# A Nanobody Against a RelE/StbE-Family Toxin: A Case Study in Recognition

The target is a bacterial type II toxin-antitoxin system mRNA interferase toxin of the RelE/StbE family.

Target sequence: MDKPCEVYASKRFERQLNKLPRYIQSSIQAWVASVEEEGVRKVRLLKGYHDEPLRGKRRGERSVRLSRAYRLFYTEDEHESFLIIRILEVNKHDY

Starting nanobody, the first reference, numbered sequentially along the chain: DVQLQASGGGSVQAGGSLRLSCVASQNISNFQSLGWYRQVPGSQRERVALIWVILPIYAGSVEGRFTISRDNAKNSIYLQMNNLKPEDSAVYYCRASQGRDYWGQGTQVTVSS

Structure prediction before any mutation:
């Protein structure tokens, strides 16, 4: 049984959110809703998100594909009876 | 410490509407999560609607029928509940979080067939 998840935003992510395109805000909204309702580990199995662990400087973080151009970066920490999901930032990939 | 006062519950027939209010004792502009949960006796509280940062998030069972909003000047959050169903009957609790959780005392909503 998956632990309940609680999703928090870093201050950096808070400043980004209002400036992101609306379709990206909607994607974030859907992801957060799914994580809090079903658990991050169940949502991680959804192939469209391409949820992957990061390496090197960002070891301990994971990324989620929001669109072809945008990725969301987060950490997961266990806390007693909950998983704490902290969104660190959203980055746009330039082409 | 933040105190939350919920109000606006009542009895209504199915298809009706109610508007819940929750007033905080302090400025809510810095709260990262503000929202409503509900509980039926014998069950755990379930999330109904919340404003996460700037994004409203709804339980699937209420999406399209309920609307959450906030008024920072009044330190208040609201839940407009339309097209109510008997399954919506519960005690509704407001919650505010900025790392630590604060809960209101709850307000009863009863929807008759």
């Amino acid at each position: 049984m998956d632990k309940p998840c609680e999703v928090y935003a870093s201050k950096r992510f808070e400043r980004q959110l209002n400036k992101l395109p609306r379709y990206i805000q909607s994607s974030i909204q859907a992801w957060v809703a799914s994580v809090e309702e079903e658990g991050v580990r169940k949502v991680r199995l959804l192939k469209g998100y391409h949820d992957e662990p990061l390496r090197g400087k960002r070891r301990g973080e994971r990324s989620v594909r929001l669109s072809r151009a945008y990725r969301l970066f987060y950490t997961e920490d266990e806390h007693e009876s909950f998983l704490i999901i902290r969104i660190l930032e959203v980055n746009k990939h330039d082409y | 410490d933040v105190q939350l006062q919920a109000s606006g519950g009542g009895s209504v027939q199915a298809g009706g509407s109610l508007r819940l209010s929750c007033v905080a004792s302090q400025n809510i502009s810095n709260f990262q999560s503000l929202g409503w949960y509900r509980q039926v006796p014998g069950s755990q509280r379930e999330r109904v609607a919340l404003i996460w940062v700037i994004l409203p998030i709804y339980a699937g069972s209420v999406e399209g029928r309920f609307t959450i909003s906030r008024d920072n000047a009044k330190n208040s959050i609201y839940l407009q509940m339309n097209n109510l169903k008997p399954e919506d009957s519960a005690v509704y609790y407001c919650r505010a979080s900025q790392g630590r959780d604060y809960w209101g005392q709850g307000t009863q909503v009863t929807v008759s067939s």

Every structure and every binding outcome described here is computed; none has been measured.

## Trial 1: positions 95 and 101

The mutations are R to P at position 95 and D to R at position 101, both in the binder's CDR3. In the reference, R95 forms a salt bridge with the target's E6, while D101 places a second negative charge close to that same residue.

If we introduce this pair, what we will see is looser binding, according to the prediction. The reference stays. The model offers no trustworthy placement for the variant, so new contacts cannot be read. The loss of R95's positive charge opposite E6 is a plausible cause, even though R101 brings a positive charge of its own.

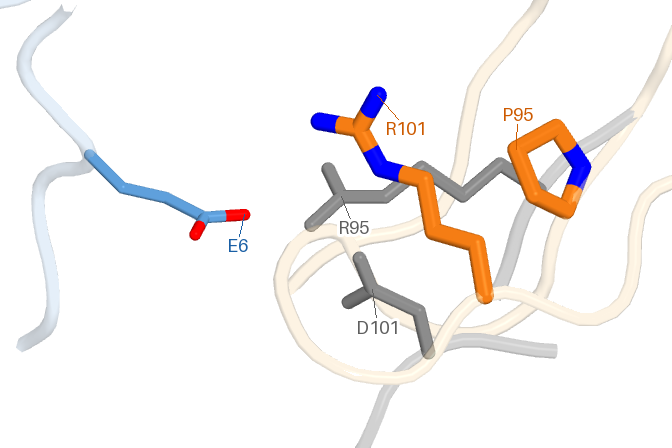
R95P and D101R near the target's E6, with the old side chains gray, the new ones orange and the target blue; the variant is laid onto the earlier design's pose. In every panel, a dashed line is a polar contact in that particular model; the text follows the consensus of the predictions, so the two can differ.

## Trial 2: positions 53 and 57

Two CDR2 residues change: V to G at position 53 and I to M at position 57. V53 rests against the target's L17, and I57 against V32 and A33, all on the target's helices.

With these mutations, the binder is predicted to bind the target far less avidly, and the reference is kept. The variant has no dependable modelled pose. G53 has no side chain with which to cover L17, which may explain part of the loss. M57 is still nonpolar, so its share is unclear.

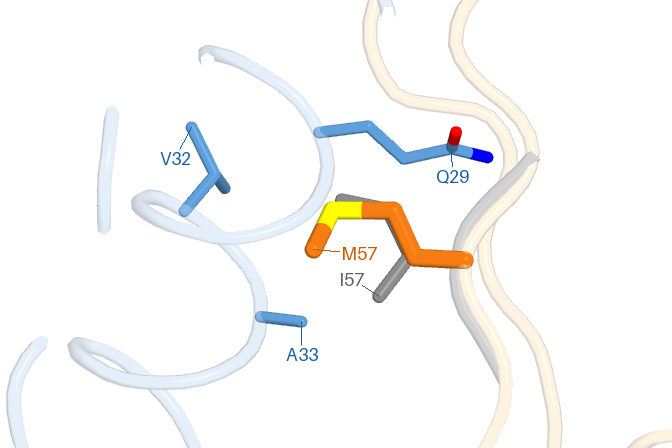
I57M beside the target's Q29, V32 and A33, with the variant laid onto the earlier design's pose.

## Trial 3: positions 55 and 101

The mutations are L to P at position 55 in CDR2 and D to M at position 101 in CDR3. L55 nestles among L17, I28 and Q29 of the target's helices. D101 sits near E6, like charge facing like.

Next to the running best, this variant is predicted to bind the target much worse, so the reference does not change. Its placement on the target is too uncertain to yield contacts. Removing a negative charge near E6 gives no obvious reason for a loss; the smaller, more rigid proline in place of leucine is the likelier suspect, though the two mutations are not separated.

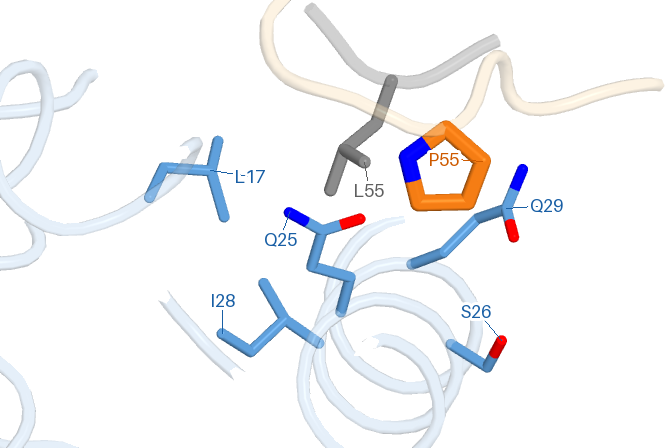
L55P near the target's L17, Q25, S26, I28 and Q29, with the variant laid onto the earlier design's pose.

## Trial 4: positions 50 and 55

Here L becomes G at position 50 and L becomes I at position 55, both in CDR2. L50 only grazes the target's E36, whereas L55 packs against L17, I28 and Q29.

Entry for this pair: relative to the running best, predicted binding deteriorates severely. The reference carries over. No reliable pose emerges. Isoleucine is as nonpolar as leucine and the same size, differing in shape, and position 50 has little direct contact to lose. The contacts therefore do not explain the size of the drop.

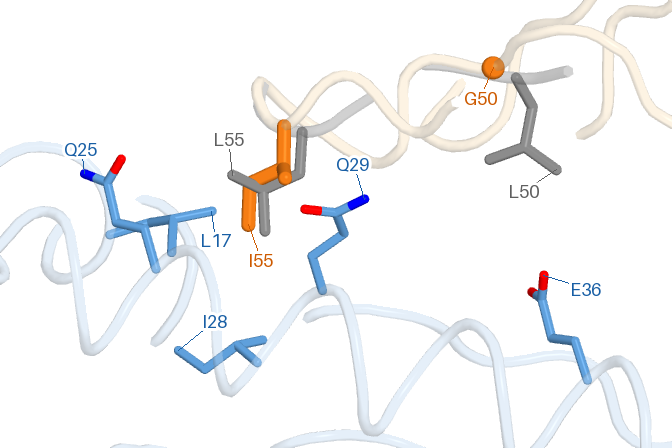
L50G and L55I, shown with the target's L17, Q25, I28, Q29 and E36.

## Trial 5: positions 55 and 99

The mutations are L to P at position 55 in CDR2 and G to S at position 99 in CDR3. L55 makes the nonpolar contacts with L17, I28 and Q29 already described; G99 comes only marginally close to the target's Y8.

If we introduce both, what we will see, by prediction, is far looser binding. The reference remains in place. Again the model cannot settle how the variant sits. This is the second pairing that includes P55, and the loss of leucine's side chain over L17 is a reasonable inference. What S99 contributes cannot be told.

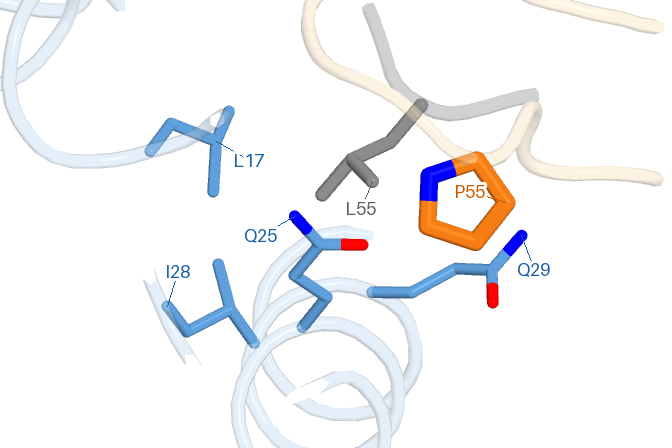
L55P near the target's L17, Q25, I28 and Q29, with the variant laid onto the earlier design's pose.

## Trial 6: positions 32 and 50

The mutations are Q to N at position 32 in CDR1 and L to I at position 50 in CDR2. Q32 lies against Y8 and A9 on a target strand, and its side chain hydrogen-bonds to the backbone of A9 and to E14. L50 has only slight contact with E36.

With these mutations, the binder may well bind the target more avidly, by prediction, and the variant becomes the new reference. N32 hydrogen-bonds to the backbone of both V7 and A9 and still packs on Y8, but gives up E14. I50 touches E36 as lightly as before. The extra bond to the strand backbone may be what helps, though I50 cannot be excluded.

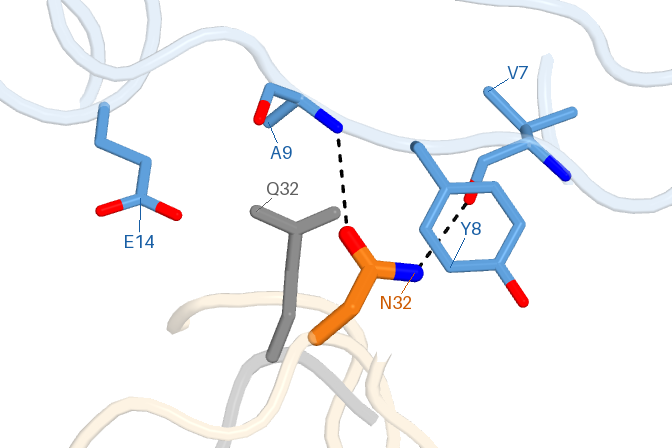
Q32N beside the target's V7, Y8, A9 and E14.

## Trial 7: positions 54 and 55

Neighbouring CDR2 residues change: I to R at position 54 and L to I at position 55. I54 packs on L17 and N18 of the target, and L55 on L17, Q25, I28 and Q29.

Next to the running best, this variant is predicted to bind the target much worse, and the reference stands. The modelled binder also shifts to a different pose. R54 now packs on E6, V7 and Y8 and forms salt bridges with E6 and E36, while I55 meets Y8, A9, F13 and V32. The arginine may be drawn toward the target's acidic residues, at the cost of the contacts with L17.

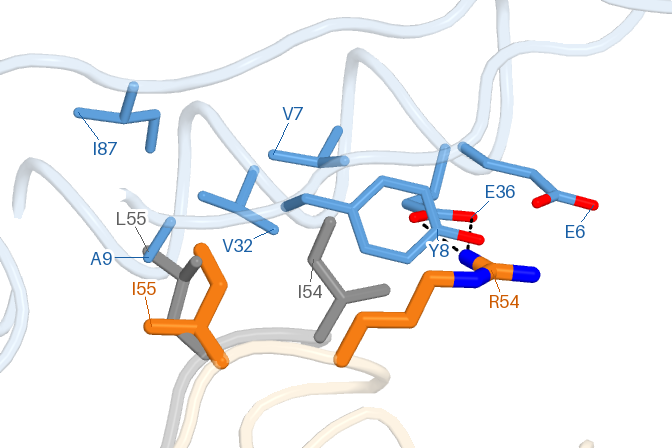
I54R and L55I among the target's E6, V7, Y8, A9, V32, E36 and I87, with the old binder laid onto the new pose.

## Trial 8: positions 50 and 54

The mutations are I to L at position 50 and I to D at position 54, both in CDR2. I50 skims E36, and I54 covers L17 and N18.

Entry for this pair: relative to the running best, predicted binding deteriorates by a large margin. The reference is retained. L50 still only skims E36. D54 gains a hydrogen bond to N18 but no longer packs on L17, and nearby L55 loses its contact with Q25. A likely reason is that a charged side chain is poorly suited to nonpolar L17.

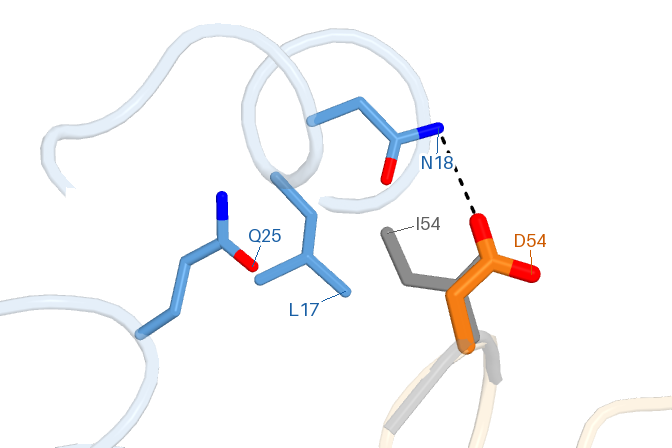
I54D beside the target's L17, N18 and Q25.

## Trial 9: positions 32 and 98

The mutations are N to D at position 32 in CDR1 and Q to N at position 98 in CDR3. N32 hydrogen-bonds to the backbone of V7 and A9 and packs on Y8. Q98 has only a fleeting contact with Y8.

If we introduce them, what we will see is much looser binding, as predicted, and the reference holds. The variant's pose is not resolved with any confidence. Aspartate is nearly the same size as asparagine but carries a negative charge, which may be unwelcome with the target's acidic E14 nearby. The role of N98 stays open.

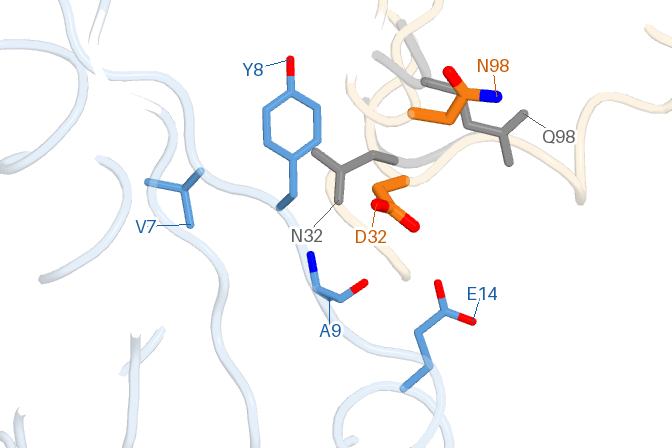
N32D and Q98N, shown with the target's V7, Y8, A9 and E14.

## Trial 10: positions 56 and 57

In CDR2, P becomes S at position 56 and I becomes T at position 57. P56 hydrogen-bonds to the target's Q29 through its own backbone, while the side chain of I57 packs on V32 and A33.

With this pair, the binder is predicted to bind the target far less avidly. The reference goes forward unchanged. No believable arrangement is modelled, so the fate of the Q29 bond is unknown. Threonine is smaller and more polar than isoleucine, which probably suits V32 and A33 less well.

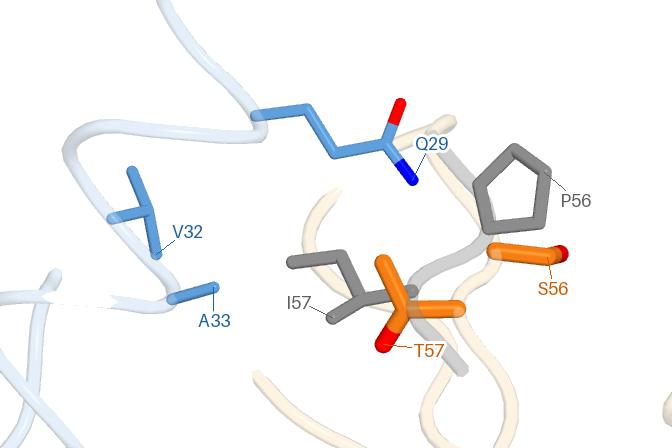
P56S and I57T near the target's Q29, V32 and A33.

## Trial 11: positions 55 and 97

The mutations are L to A at position 55 in CDR2 and S to R at position 97 in CDR3. L55 packs on L17, Q25, I28 and Q29; S97 hydrogen-bonds to the target's Y8.

Next to the running best, the variant is predicted to bind the target much worse, leaving the reference as it was. The model gives no firm position for either new residue. Alanine is nonpolar but much smaller than leucine, so it can probably cover less of the helix surface. Whether R97 also does harm cannot be isolated.

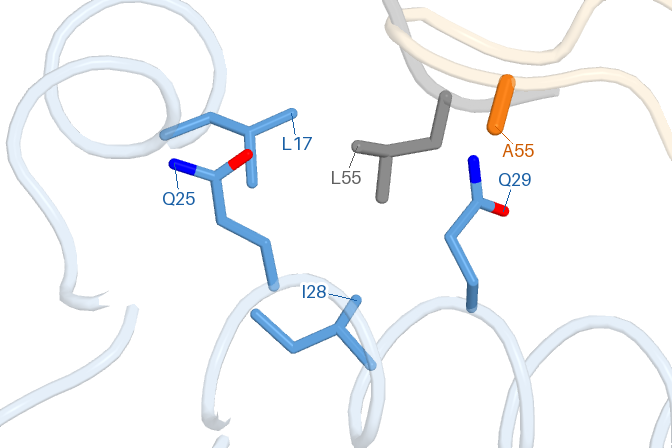
L55A beside the target's L17, Q25, I28 and Q29.

## Trial 12: positions 95 and 98

Two CDR3 residues change: R to L at position 95 and Q to R at position 98. R95 holds the salt bridge with E6, and Q98 lightly brushes Y8.

Entry for this pair: relative to the running best, predicted binding deteriorates heavily. The reference persists. Contacts cannot be assigned, as the modelled pose is unreliable. Leucine has no charge to pair with E6, a likely source of loss; the new positive charge at position 98 evidently does not make up for it in the prediction.

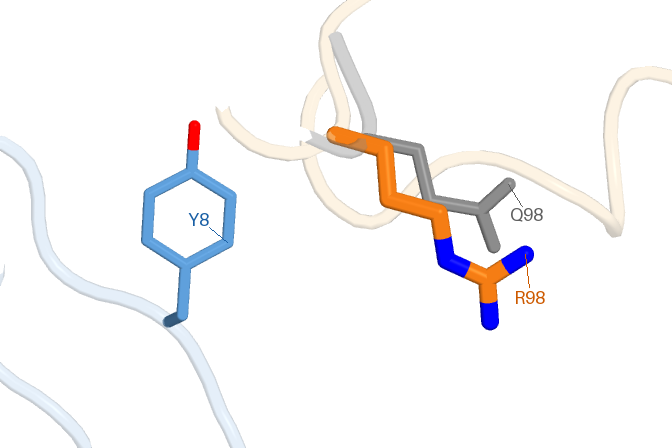
Q98R near the target's Y8, with the variant laid onto the earlier design's pose.

## Trial 13: positions 32 and 53

The mutations are N to L at position 32 in CDR1 and V to M at position 53 in CDR2. N32 hydrogen-bonds to the backbone of V7 and A9 and packs on Y8, and V53 leans on L17.

If we introduce both, what we will see is far looser binding, according to the prediction, and the reference is not replaced. The complex is not modelled with enough certainty to list contacts. Leucine's side chain cannot hydrogen-bond, so both links to the strand backbone are presumably lost. M53 remains nonpolar, and its effect is unresolved.

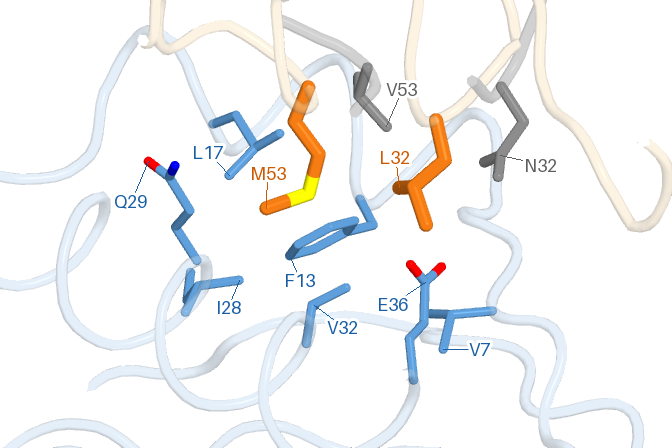
N32L and V53M, shown with the target's V7, F13, L17, I28, Q29, V32 and E36.

## Trial 14: positions 97 and 98

Adjacent CDR3 residues change: S to W at position 97 and Q to N at position 98. S97 hydrogen-bonds to the target's Y8, and Q98 makes only glancing contact with that residue.

With these mutations, the binder may well bind the target more avidly, by prediction, and the variant becomes the new reference. W97 packs on E6 and Y8 in place of the hydrogen bond, N98 touches Y8 no more than Q98 did, and D101 no longer sits close to E6. The large aromatic side chain against Y8 is the likeliest contributor, though the mutations are not tested apart.

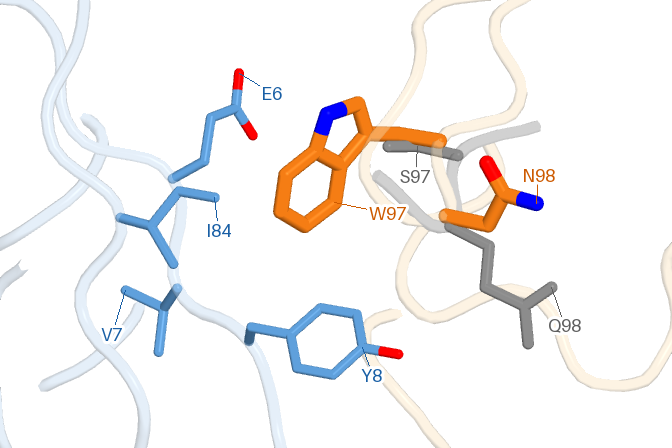
S97W and Q98N beside the target's E6, V7, Y8 and I84.

## Trial 15: positions 55 and 57

In CDR2, L becomes V at position 55 and I becomes M at position 57. L55 now packs on L17 and Q29, and I57 on V32 and A33.

Next to the running best, this variant is predicted to bind the target much worse. The reference is carried on. Its modelled placement cannot be trusted in detail. Both replacements are nonpolar, so polarity is not the problem; valine's smaller size may leave L17 less well covered.

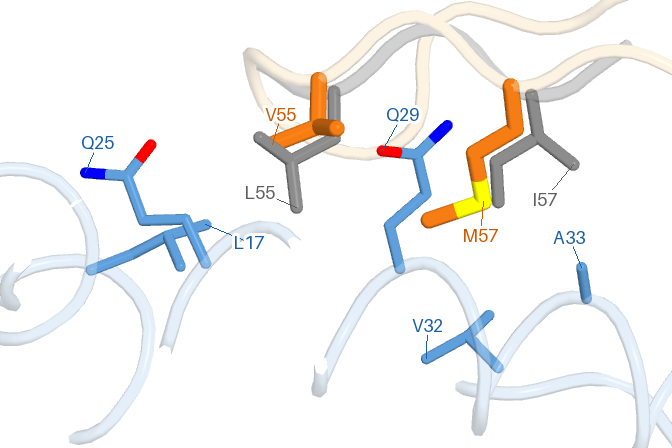
L55V and I57M near the target's L17, Q25, Q29, V32 and A33.

## Trial 16: positions 30 and 99

The mutations are N to D at position 30 in CDR1 and G to Y at position 99 in CDR3. N30 has no lasting contact with the target, and G99 barely reaches Y8.

Entry for this pair: relative to the running best, predicted binding improves, and the variant becomes the new reference. D30 still makes no steady contact. Y99 packs on Y8, H79 and I84 and hydrogen-bonds to R86, while W97 now also packs on I84. Tyrosine offers both an aromatic ring and a polar group, which plausibly suits this mixed strand surface, but D30's share is not isolated.

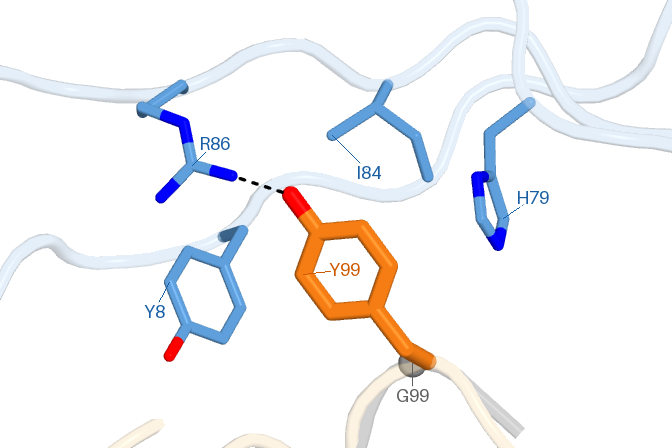
G99Y among the target's Y8, H79, I84 and R86.

## Trial 17: positions 54 and 55

I to R at position 54 and L to I at position 55 return, now on the current reference. I54 packs on L17 and N18, and L55 on L17 and Q29.

If we introduce the pair here, what we will see is much looser binding, by prediction. The reference is kept. R54 hydrogen-bonds to the backbone of E14 and to N18, while I55 keeps its contacts with L17 and Q29. The new polar bonds probably do not repay the loss of I54's nonpolar packing on L17.

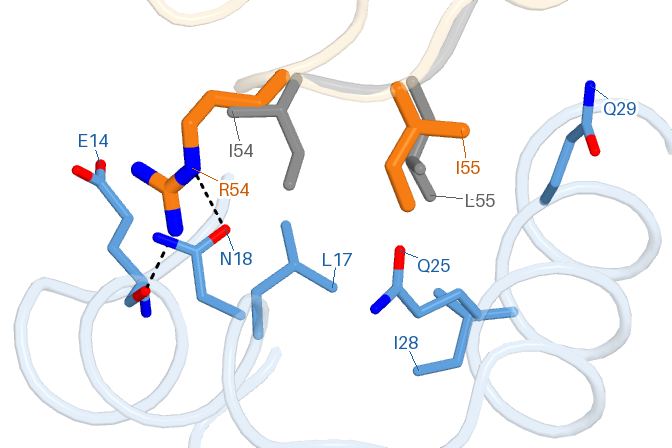
I54R and L55I beside the target's E14, L17, N18, Q25, I28 and Q29.

## Trial 18: positions 52 and 95

The mutations are W to F at position 52 in CDR2 and R to L at position 95 in CDR3. W52 packs on V7, A9, F13, I28, V32 and I87, and its side chain hydrogen-bonds to the backbone of V7. R95 forms the salt bridge with E6.

With both in place, the binder is predicted to bind the target far less avidly, and the reference survives. The variant lacks a secure modelled pose. Phenylalanine is aromatic but smaller and unable to make the V7 hydrogen bond, and leucine cannot pair with E6. Either loss, or both, could be responsible.

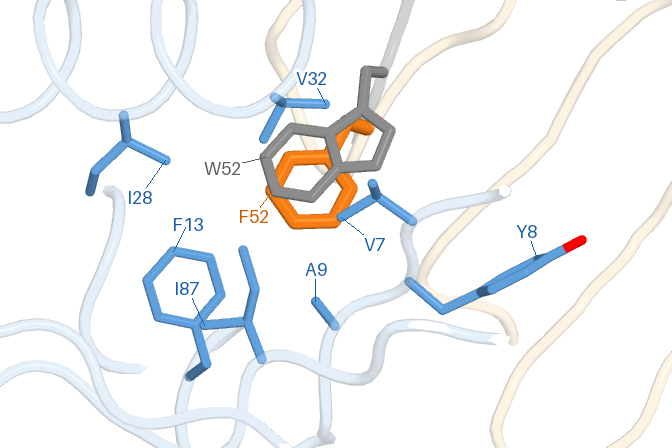
W52F, shown with the target's V7, Y8, A9, F13, I28, V32 and I87.

## Trial 19: positions 55 and 97

The mutations are L to Q at position 55 in CDR2 and W to K at position 97 in CDR3. L55 packs on L17 and Q29; W97 packs on E6, Y8 and I84.

Next to the running best, the variant is predicted to bind the target much worse, so the reference is unchanged. Neither residue can be placed with assurance. Glutamine is polar where L17 favors a nonpolar partner, and lysine lacks tryptophan's aromatic surface. Its positive charge near E6 is apparently no substitute.

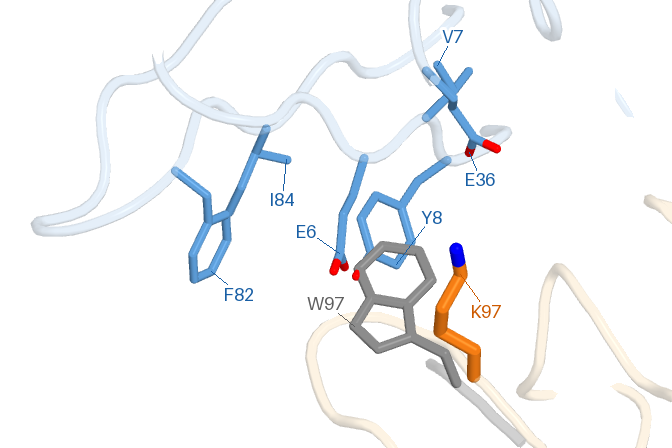
W97K near the target's E6, V7, Y8, E36, F82 and I84.

## The final design

The overall best is the variant from trial 16, which carries D30, N32, I50, W97, N98 and Y99. It is predicted to bind far better than the starting nanobody.

Final sequence: DVQLQASGGGSVQAGGSLRLSCVASQNISDFNSLGWYRQVPGSQRERVAIIWVILPIYAGSVEGRFTISRDNAKNSIYLQMNNLKPEDSAVYYCRAWNYRDYWGQGTQVTVSS

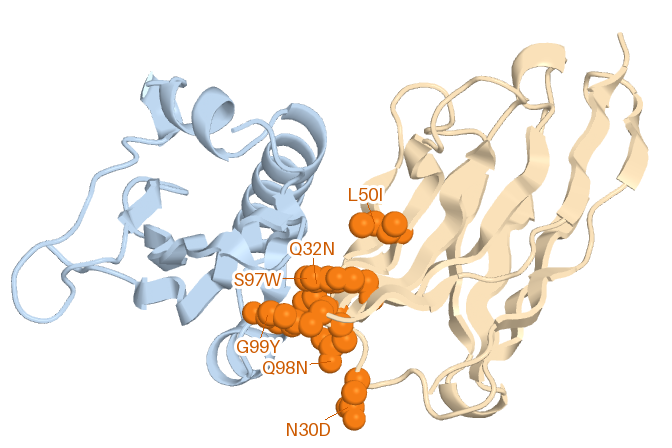
The whole final complex, with the target pale blue, the binder pale orange and the side chains that differ from the start as orange spheres.

## What this target wants from a binder

The predictions favor a nonpolar CDR2 against the target's helices. I54 and L55 cover L17, V53 adds to that contact, and I57 meets V32 and A33. Charge at position 54 is best avoided: both R and D accompany large predicted losses. At position 55, P, I, A, V and Q all do too, so leucine looks hard to replace, although each was tried with a partner. W52 belongs at the center, joining broad nonpolar contact to a hydrogen bond with the backbone of V7; its one replacement was tested alongside the loss of R95.

At the target's strands, N32 suits the exposed backbone of V7 and A9, and neither D nor L is favored in its place. A positive charge at position 95 answers E6, and every variant without it is predicted to bind worse. R47, never altered, pairs with E36 and E37 in the final model.

Finally, large aromatic side chains at positions 97 and 99 appear to suit the surface around Y8 and I84, with Y99 also reaching H79 and R86. R and K at position 97 are not favored, again in paired trials. The contributions of D30, I50 and N98 remain unproven, since they touch the target little or not at all and arrived with other mutations.